Student: The target is the lipoprotein LPP20-like domain-containing protein from Rhodobacterales.

Target sequence: MIKTCAAFTIALALGACNMNAHAPYNAAGISPAAKEVLEIETALRGTDAAVIQQTVPPIIGTGYATISAQPAHNINQKRLMAIRVARLDAMRDLTEQVHGLRLSAQTTVVDAVLQNDTTRASVDGTIRGARTVRINPVGRDTYEVVLELDRDMIARIMMAVR

Starting minibinder: SASDAEVRAAAFKVIDALSAGKDARALAAELKRLVRSMDDKDGIKEDLEILASFIRYIVKYGGLSDEQRKDALELADFLRQVAAQ

All structures and binding effects here are computed predictions, not measurements.

In the binder, Ser53 grazes target Ile135, while Phe54 rests against target Ile83, Ile135 and Tyr143. Is p.Ser53Asp+p.Phe54Tyr a stronger or weaker binder than the start?

Tutor: Stronger, by prediction, so it becomes the running best. Asp53 lightly touches target Thr132 and Ile135. Tyr54 keeps the ring's contacts and adds a hydrogen bond to target Tyr143. That bond may help, but this mutant cannot separate the two edits.

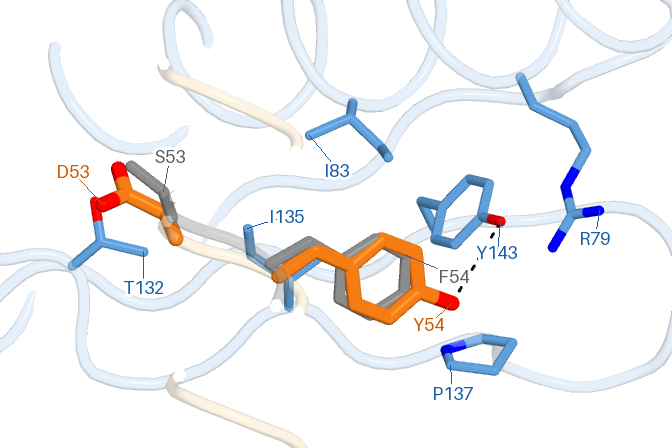
The p.Ser53Asp+p.Phe54Tyr edits, with old side chains gray, new ones orange and target residues, including Thr132, Ile135 and Tyr143, blue. These views use one predicted model apiece and draw its polar contacts as dashes; the text follows the consensus of the predictions, so the two can differ.

Student: Binder Arg8 lies against target Gln77 and Leu80, and Tyr54 has that hydrogen bond. What does p.Arg8Ala+p.Tyr54Phe mean for binding?

Tutor: Improvement, as modelled, and both edits carry forward. Ala8 sits against target Asn76 and Gln77. Phe54 keeps its packing without the hydrogen bond, and binder Ile50 loses touch with target Leu80. A small residue at 8 may fit this target helix better, though neither edit is isolated here.

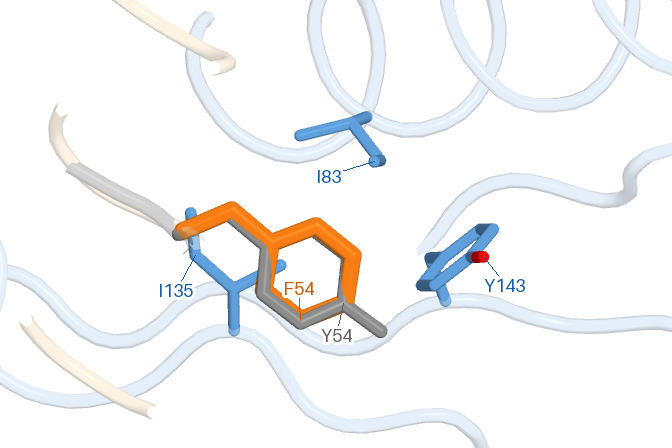
The p.Tyr54Phe edit by target Ile83, Ile135 and Tyr143, with the old binder laid onto the new pose.

Student: Binder Ala8 now meets target Asn76 and Gln77, and Tyr61 skims target Val133. Does p.Ala8Asn+p.Tyr61Trp enhance binding?

Tutor: No, it greatly reduces predicted binding. Asn8 keeps only target Asn76, Trp61 finds no lasting contact, and binder Glu46 loses its salt bridge to target Arg84. Either larger side chain might disturb how the binder sits.

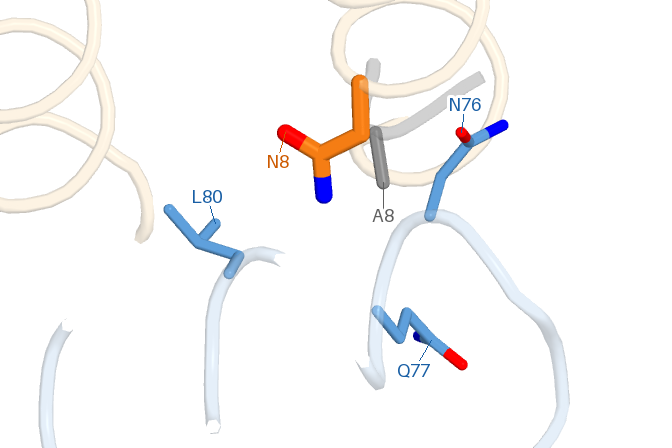
The p.Ala8Asn edit by target Asn76, Gln77 and Leu80.

Student: Binder Lys60 sits near another positive charge, target Arg131. Is binding preserved, improved or reduced following p.Lys60Tyr?

Tutor: Roughly preserved in the prediction, so the running best keeps lysine. Tyr60 removes the like-charge pairing but makes no stable target contact, suggesting that the repulsion costs little.

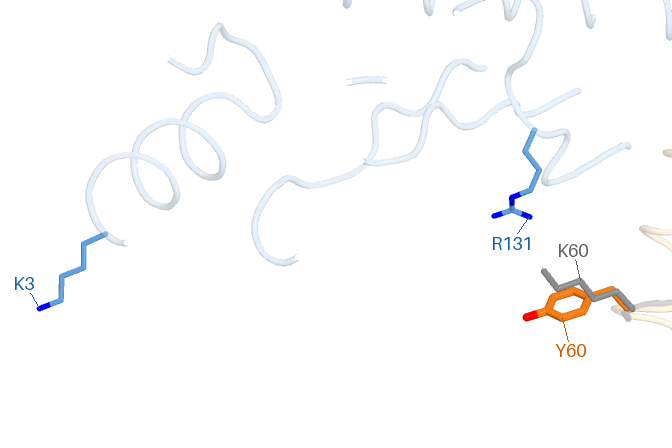
The p.Lys60Tyr edit with target Lys3 and Arg131.

Student: Binder Ala5 brushes target Asn74 and Gln77, and Leu51 leans on target Leu80. Does p.Ala5Leu+p.Leu51Lys compromise binding relative to the running best?

Tutor: Yes, it is predicted to compromise it severely. No reliable bound arrangement emerges, so the new contacts are unknown. Placing a charge against hydrophobic target Leu80 is a plausible cause, although extra bulk at binder position 5 could contribute.

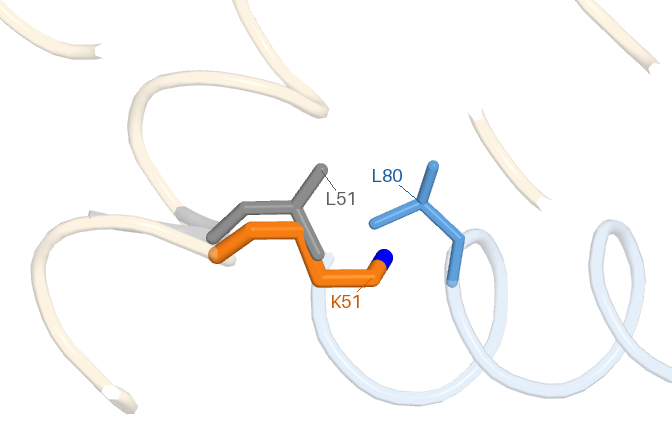
The p.Leu51Lys edit by target Leu80, with the mutant laid onto the earlier pose.

Student: Binder Phe12 nestles among target Asn76, Arg79, Leu80 and Ile83, a helical turn from Ala8 on target Asn76 and Gln77. Is p.Ala8Arg+p.Phe12Glu bad news for binding?

Tutor: Yes, very bad news, as computed, and the binder cannot be placed with confidence. Earlier designs accommodate Arg8, so suspicion falls on Glu12, which replaces a broad hydrophobic ring with a charge.

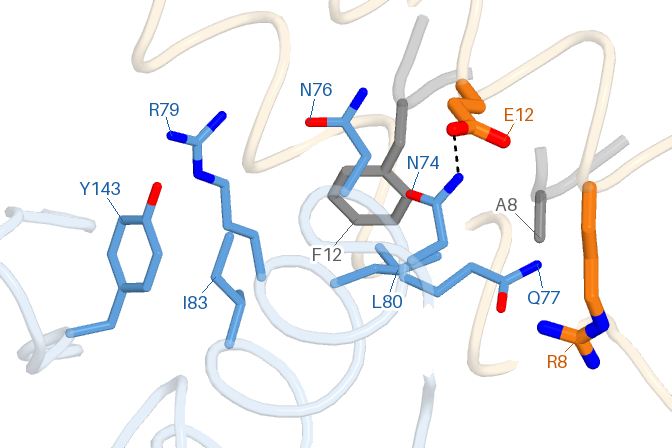
The p.Ala8Arg+p.Phe12Glu edits with target Asn76, Gln77, Arg79, Leu80 and Ile83.

Student: Binder Ile50 contacts target Ile83 and Arg84, beside the patch that Phe12 covers. Is p.Phe12Gln+p.Ile50Trp stronger or weaker than the running best?

Tutor: Far weaker, by prediction, with no trustworthy pose. Glutamine may cover the hydrophobic patch poorly, tryptophan may crowd the target helix, or both.

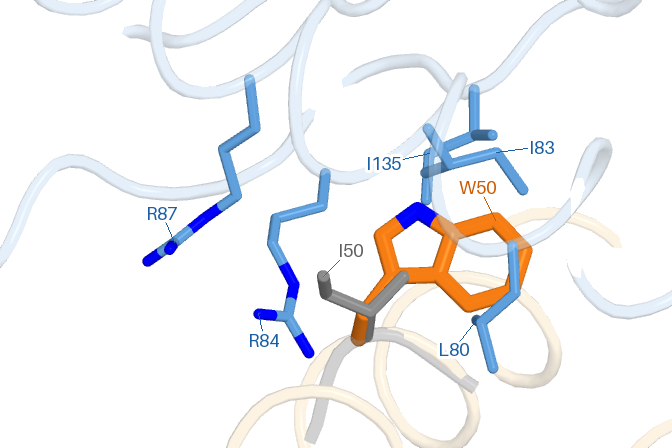
The p.Ile50Trp edit by target Leu80, Ile83 and Arg84, overlaid on the earlier pose.

Student: Binder Phe54 still rests on target Ile83, Ile135 and Tyr143. What verdict describes the effect of p.Phe54Tyr alone?

Tutor: Improvement, in predicted binding, making this the running best. Tyr54 retains those contacts and regains the hydrogen bond to target Tyr143, which probably explains the gain, since only a hydroxyl is added. This design also differs from the first mutant only by p.Arg8Ala and ranks above it, so alanine earns its own credit.

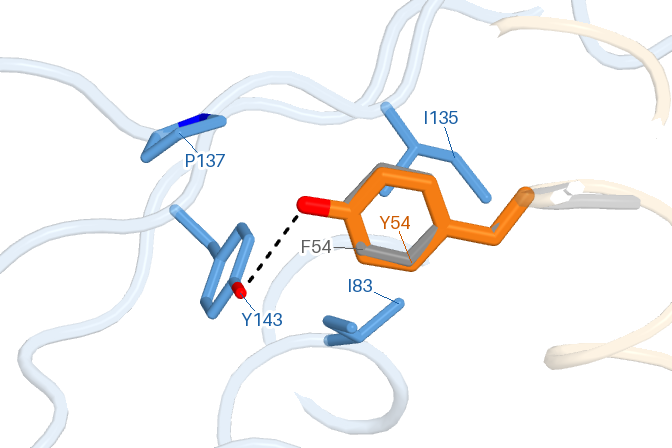
The p.Phe54Tyr edit among target Ile83, Ile135, Pro137 and Tyr143.

Student: Binder Ala5 just reaches target Gln77, while Phe12 covers target Asn76, Arg79, Leu80 and Ile83. Does p.Ala5Thr+p.Phe12Ser enhance binding?

Tutor: No, expected binding falls sharply, and the binder's placement becomes uncertain. Small, polar serine probably leaves the ring's space unfilled, though a contribution from Thr5 cannot be excluded.

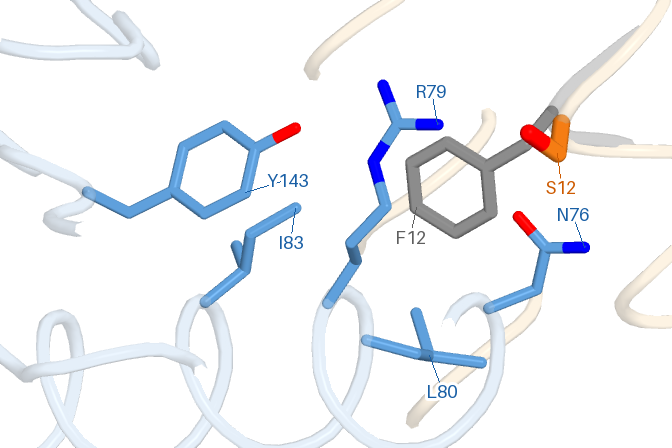
The p.Phe12Ser edit by target Asn76, Arg79, Leu80 and Ile83, overlaid on the earlier pose.

Student: Binder Asp47 touches target Leu80 and forms a salt bridge with target Arg84. Binder Asp53 now lies against target Thr132 and hydrogen-bonds to it. Is binding preserved, improved or reduced following p.Asp47Lys+p.Asp53Ser?

Tutor: Greatly reduced, as modelled, with no dependable complex to inspect. Lys47 would face target Arg84 with a like charge, and Ser53 may lose the hydrogen bond. The start accommodates Ser53, which makes the charge reversal the likelier cause.

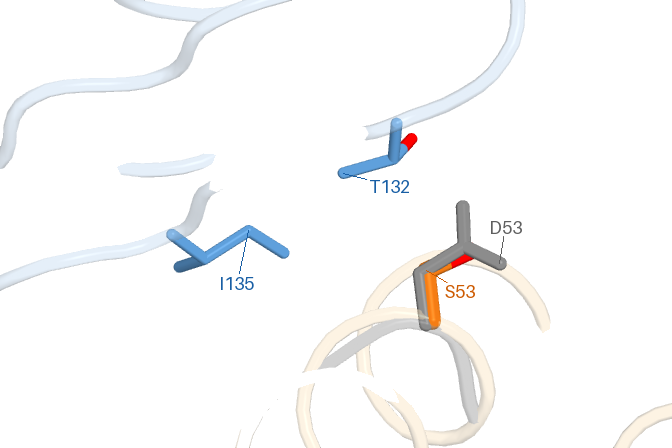
The p.Asp53Ser edit by target Thr132 and Ile135, overlaid on the earlier pose.

Student: Binder Glu46 and Asp47 both form salt bridges with target Arg84. Does p.Glu46Lys+p.Asp47Asn compromise binding?

Tutor: Yes, the computed loss is large. Lys46 still lies along target Arg84 and Asn47 against target Leu80, but both salt bridges vanish. This suggests that the negative charge matters beyond the packing, without showing which acid matters more.

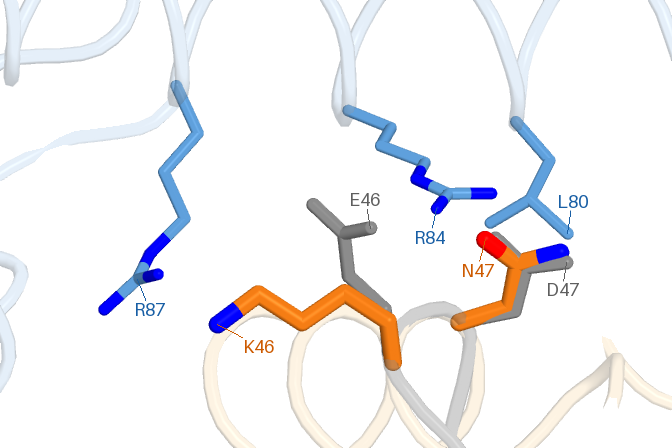
The p.Glu46Lys+p.Asp47Asn edits by target Leu80, Arg84 and Arg87, with the old binder laid onto the new pose.

Student: Binder Tyr54 spans target Ile83, Ile135 and Tyr143, and Tyr57 lies along the target strand at Val133, Arg134 and Ile135. Is p.Tyr54Leu+p.Tyr57Glu bad news?

Tutor: Yes, very bad news for predicted binding. Leu54 reaches only target Ile135, and Glu57 loses target Val133. The binder shifts, separating its Ala8 from target Asn76 and its Asp53 from target Thr132. The two rings together probably help seat it against the strands.

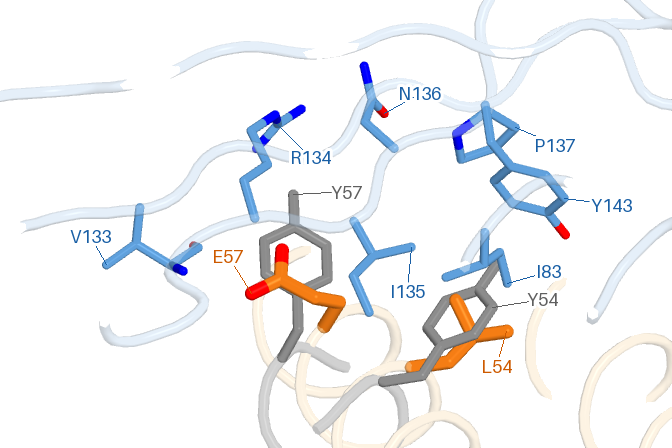
The p.Tyr54Leu+p.Tyr57Glu edits with target Ile83, Val133, Arg134, Ile135 and Tyr143.

Student: Binder Ala9 makes only glancing contact with target Asn76. Is p.Ala9Gln stronger or weaker than the running best?

Tutor: Neither: it is predicted to be about on par, and alanine stays. Gln9 touches the same residue just as lightly, so this position seems to offer room but little to grip.

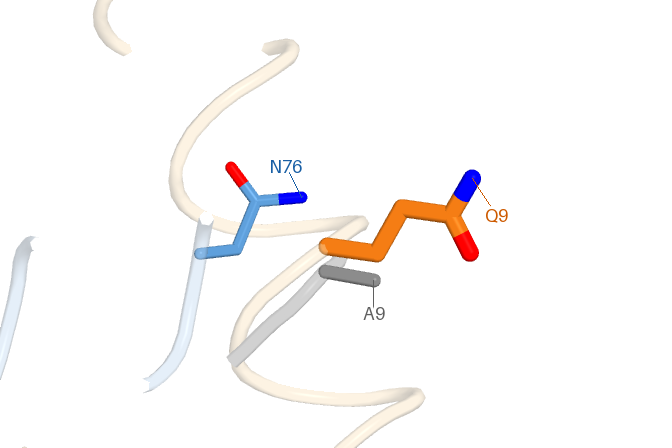
The p.Ala9Gln edit beside target Asn76.

Student: Binder Ala9 thus still grazes target Asn76, which Phe12 contacts along with target Arg79, Leu80 and Ile83. What follows from p.Ala9Val+p.Phe12Ile?

Tutor: Decline, and a steep one in the prediction, leaving no convincing pose. Isoleucine is hydrophobic but may be unable to replace a flat ring. Valine could also contribute, as both new residues branch near the backbone, which can be awkward in a helix.

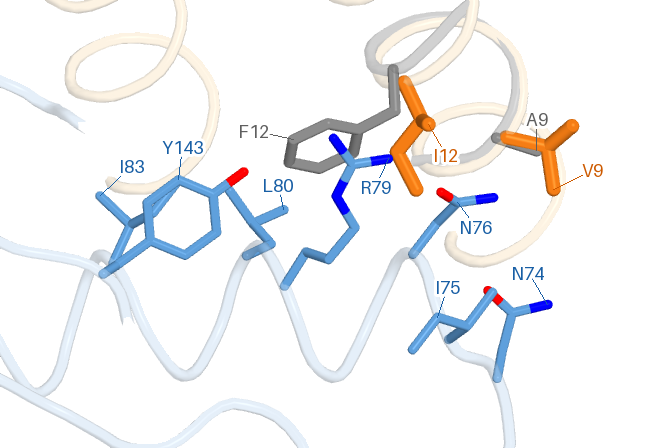
The p.Ala9Val+p.Phe12Ile edits by target Asn76, Arg79, Leu80 and Ile83, overlaid on the earlier pose.

Student: Does p.Phe12Trp alone, replacing the ring on those same target residues, enhance binding?

Tutor: No, it greatly reduces modelled binding. Trp12 keeps those contacts, reaches target Tyr143 and hydrogen-bonds to the backbone of target Asn76. However, binder Tyr54 loses its hydrogen bond to target Tyr143, and binder Tyr57 loses target Val133 and Ile135. The larger ring apparently gains local contacts at the expense of those elsewhere.

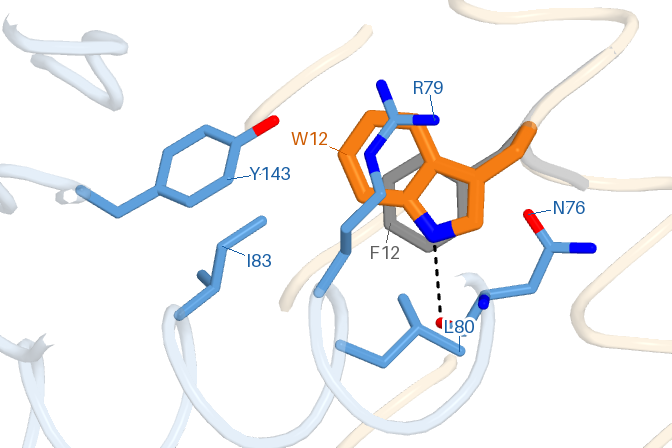
The p.Phe12Trp edit among target Asn76, Arg79, Leu80, Ile83 and Tyr143.

Student: Binder Leu51 rests on target Leu80. Is binding preserved, improved or reduced following p.Leu51Ile?

Tutor: Reduced, by prediction. Ile51 touches the same residue, so the contacts do not explain the loss. Its different branching may suit the binder's helix less well.

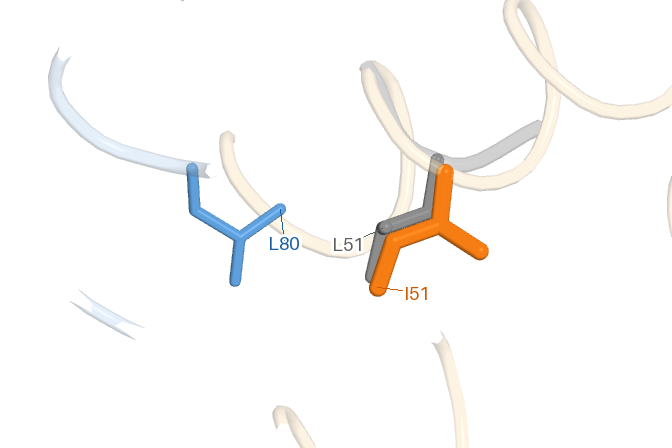
The p.Leu51Ile edit beside target Leu80.

Student: Binder Tyr54 lies against target Ile83, Ile135 and Tyr143, hydrogen-bonding to that tyrosine. Does p.Tyr54Ile compromise binding?

Tutor: Yes, heavily, as computed. Ile54 retains only target Ile135, which binder Tyr57 now loses. Like leucine, isoleucine lacks the hydroxyl and seems too short to span this site.

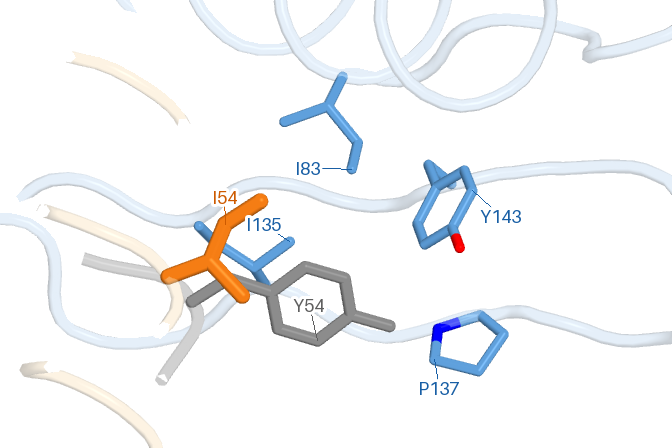
The p.Tyr54Ile edit among target Ile83, Ile135, Pro137 and Tyr143.

Student: Which design is best overall?

Tutor: The one carrying p.Arg8Ala+p.Ser53Asp+p.Phe54Tyr. Its predicted binding is far better than the start's, and its interface is modelled with confidence.

Its sequence: SASDAEVAAAAFKVIDALSAGKDARALAAELKRLVRSMDDKDGIKEDLEILADYIRYIVKYGGLSDEQRKDALELADFLRQVAAQ

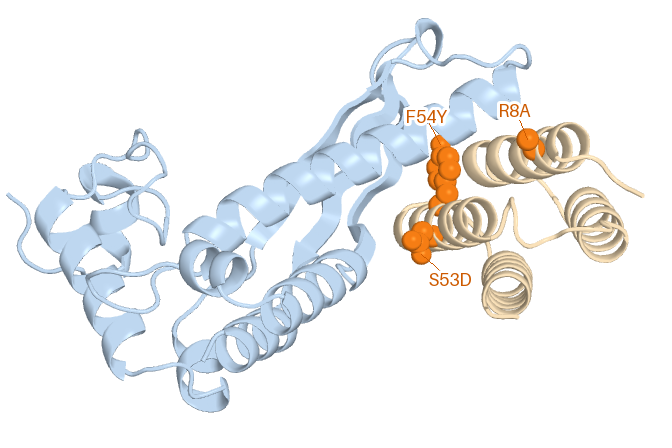
The whole final complex, with the target pale blue, the binder pale orange and side chains that differ from the start as orange spheres.

Student: What does this target want from a binder?

Tutor: The predictions favor well-fitted hydrophobic packing around target Leu80 and Ile83, flanked by acids. On the binder's first helix, that means small Ala8 and the ring of Phe12. Asp16 pairs with target Arg79, though no mutant tests it.

On the third helix, they favor hydrophobic Ile50 and Leu51, with Glu46 and Asp47 facing target Arg84. Tyr54 supplies both a ring and a hydrogen bond to target Tyr143. Asp53 and Tyr57 engage the target strand from Thr132 to Ile135. Of these positions, only 51 and 54 are varied alone.

The predictions argue against removing the acidic pair, putting a charge or isoleucine at 51, or using an aliphatic residue at 54. Every mutant replacing Phe12 fares far worse, even with tryptophan and its added contacts. The edits tried alone at binder positions 9 and 60 make little difference.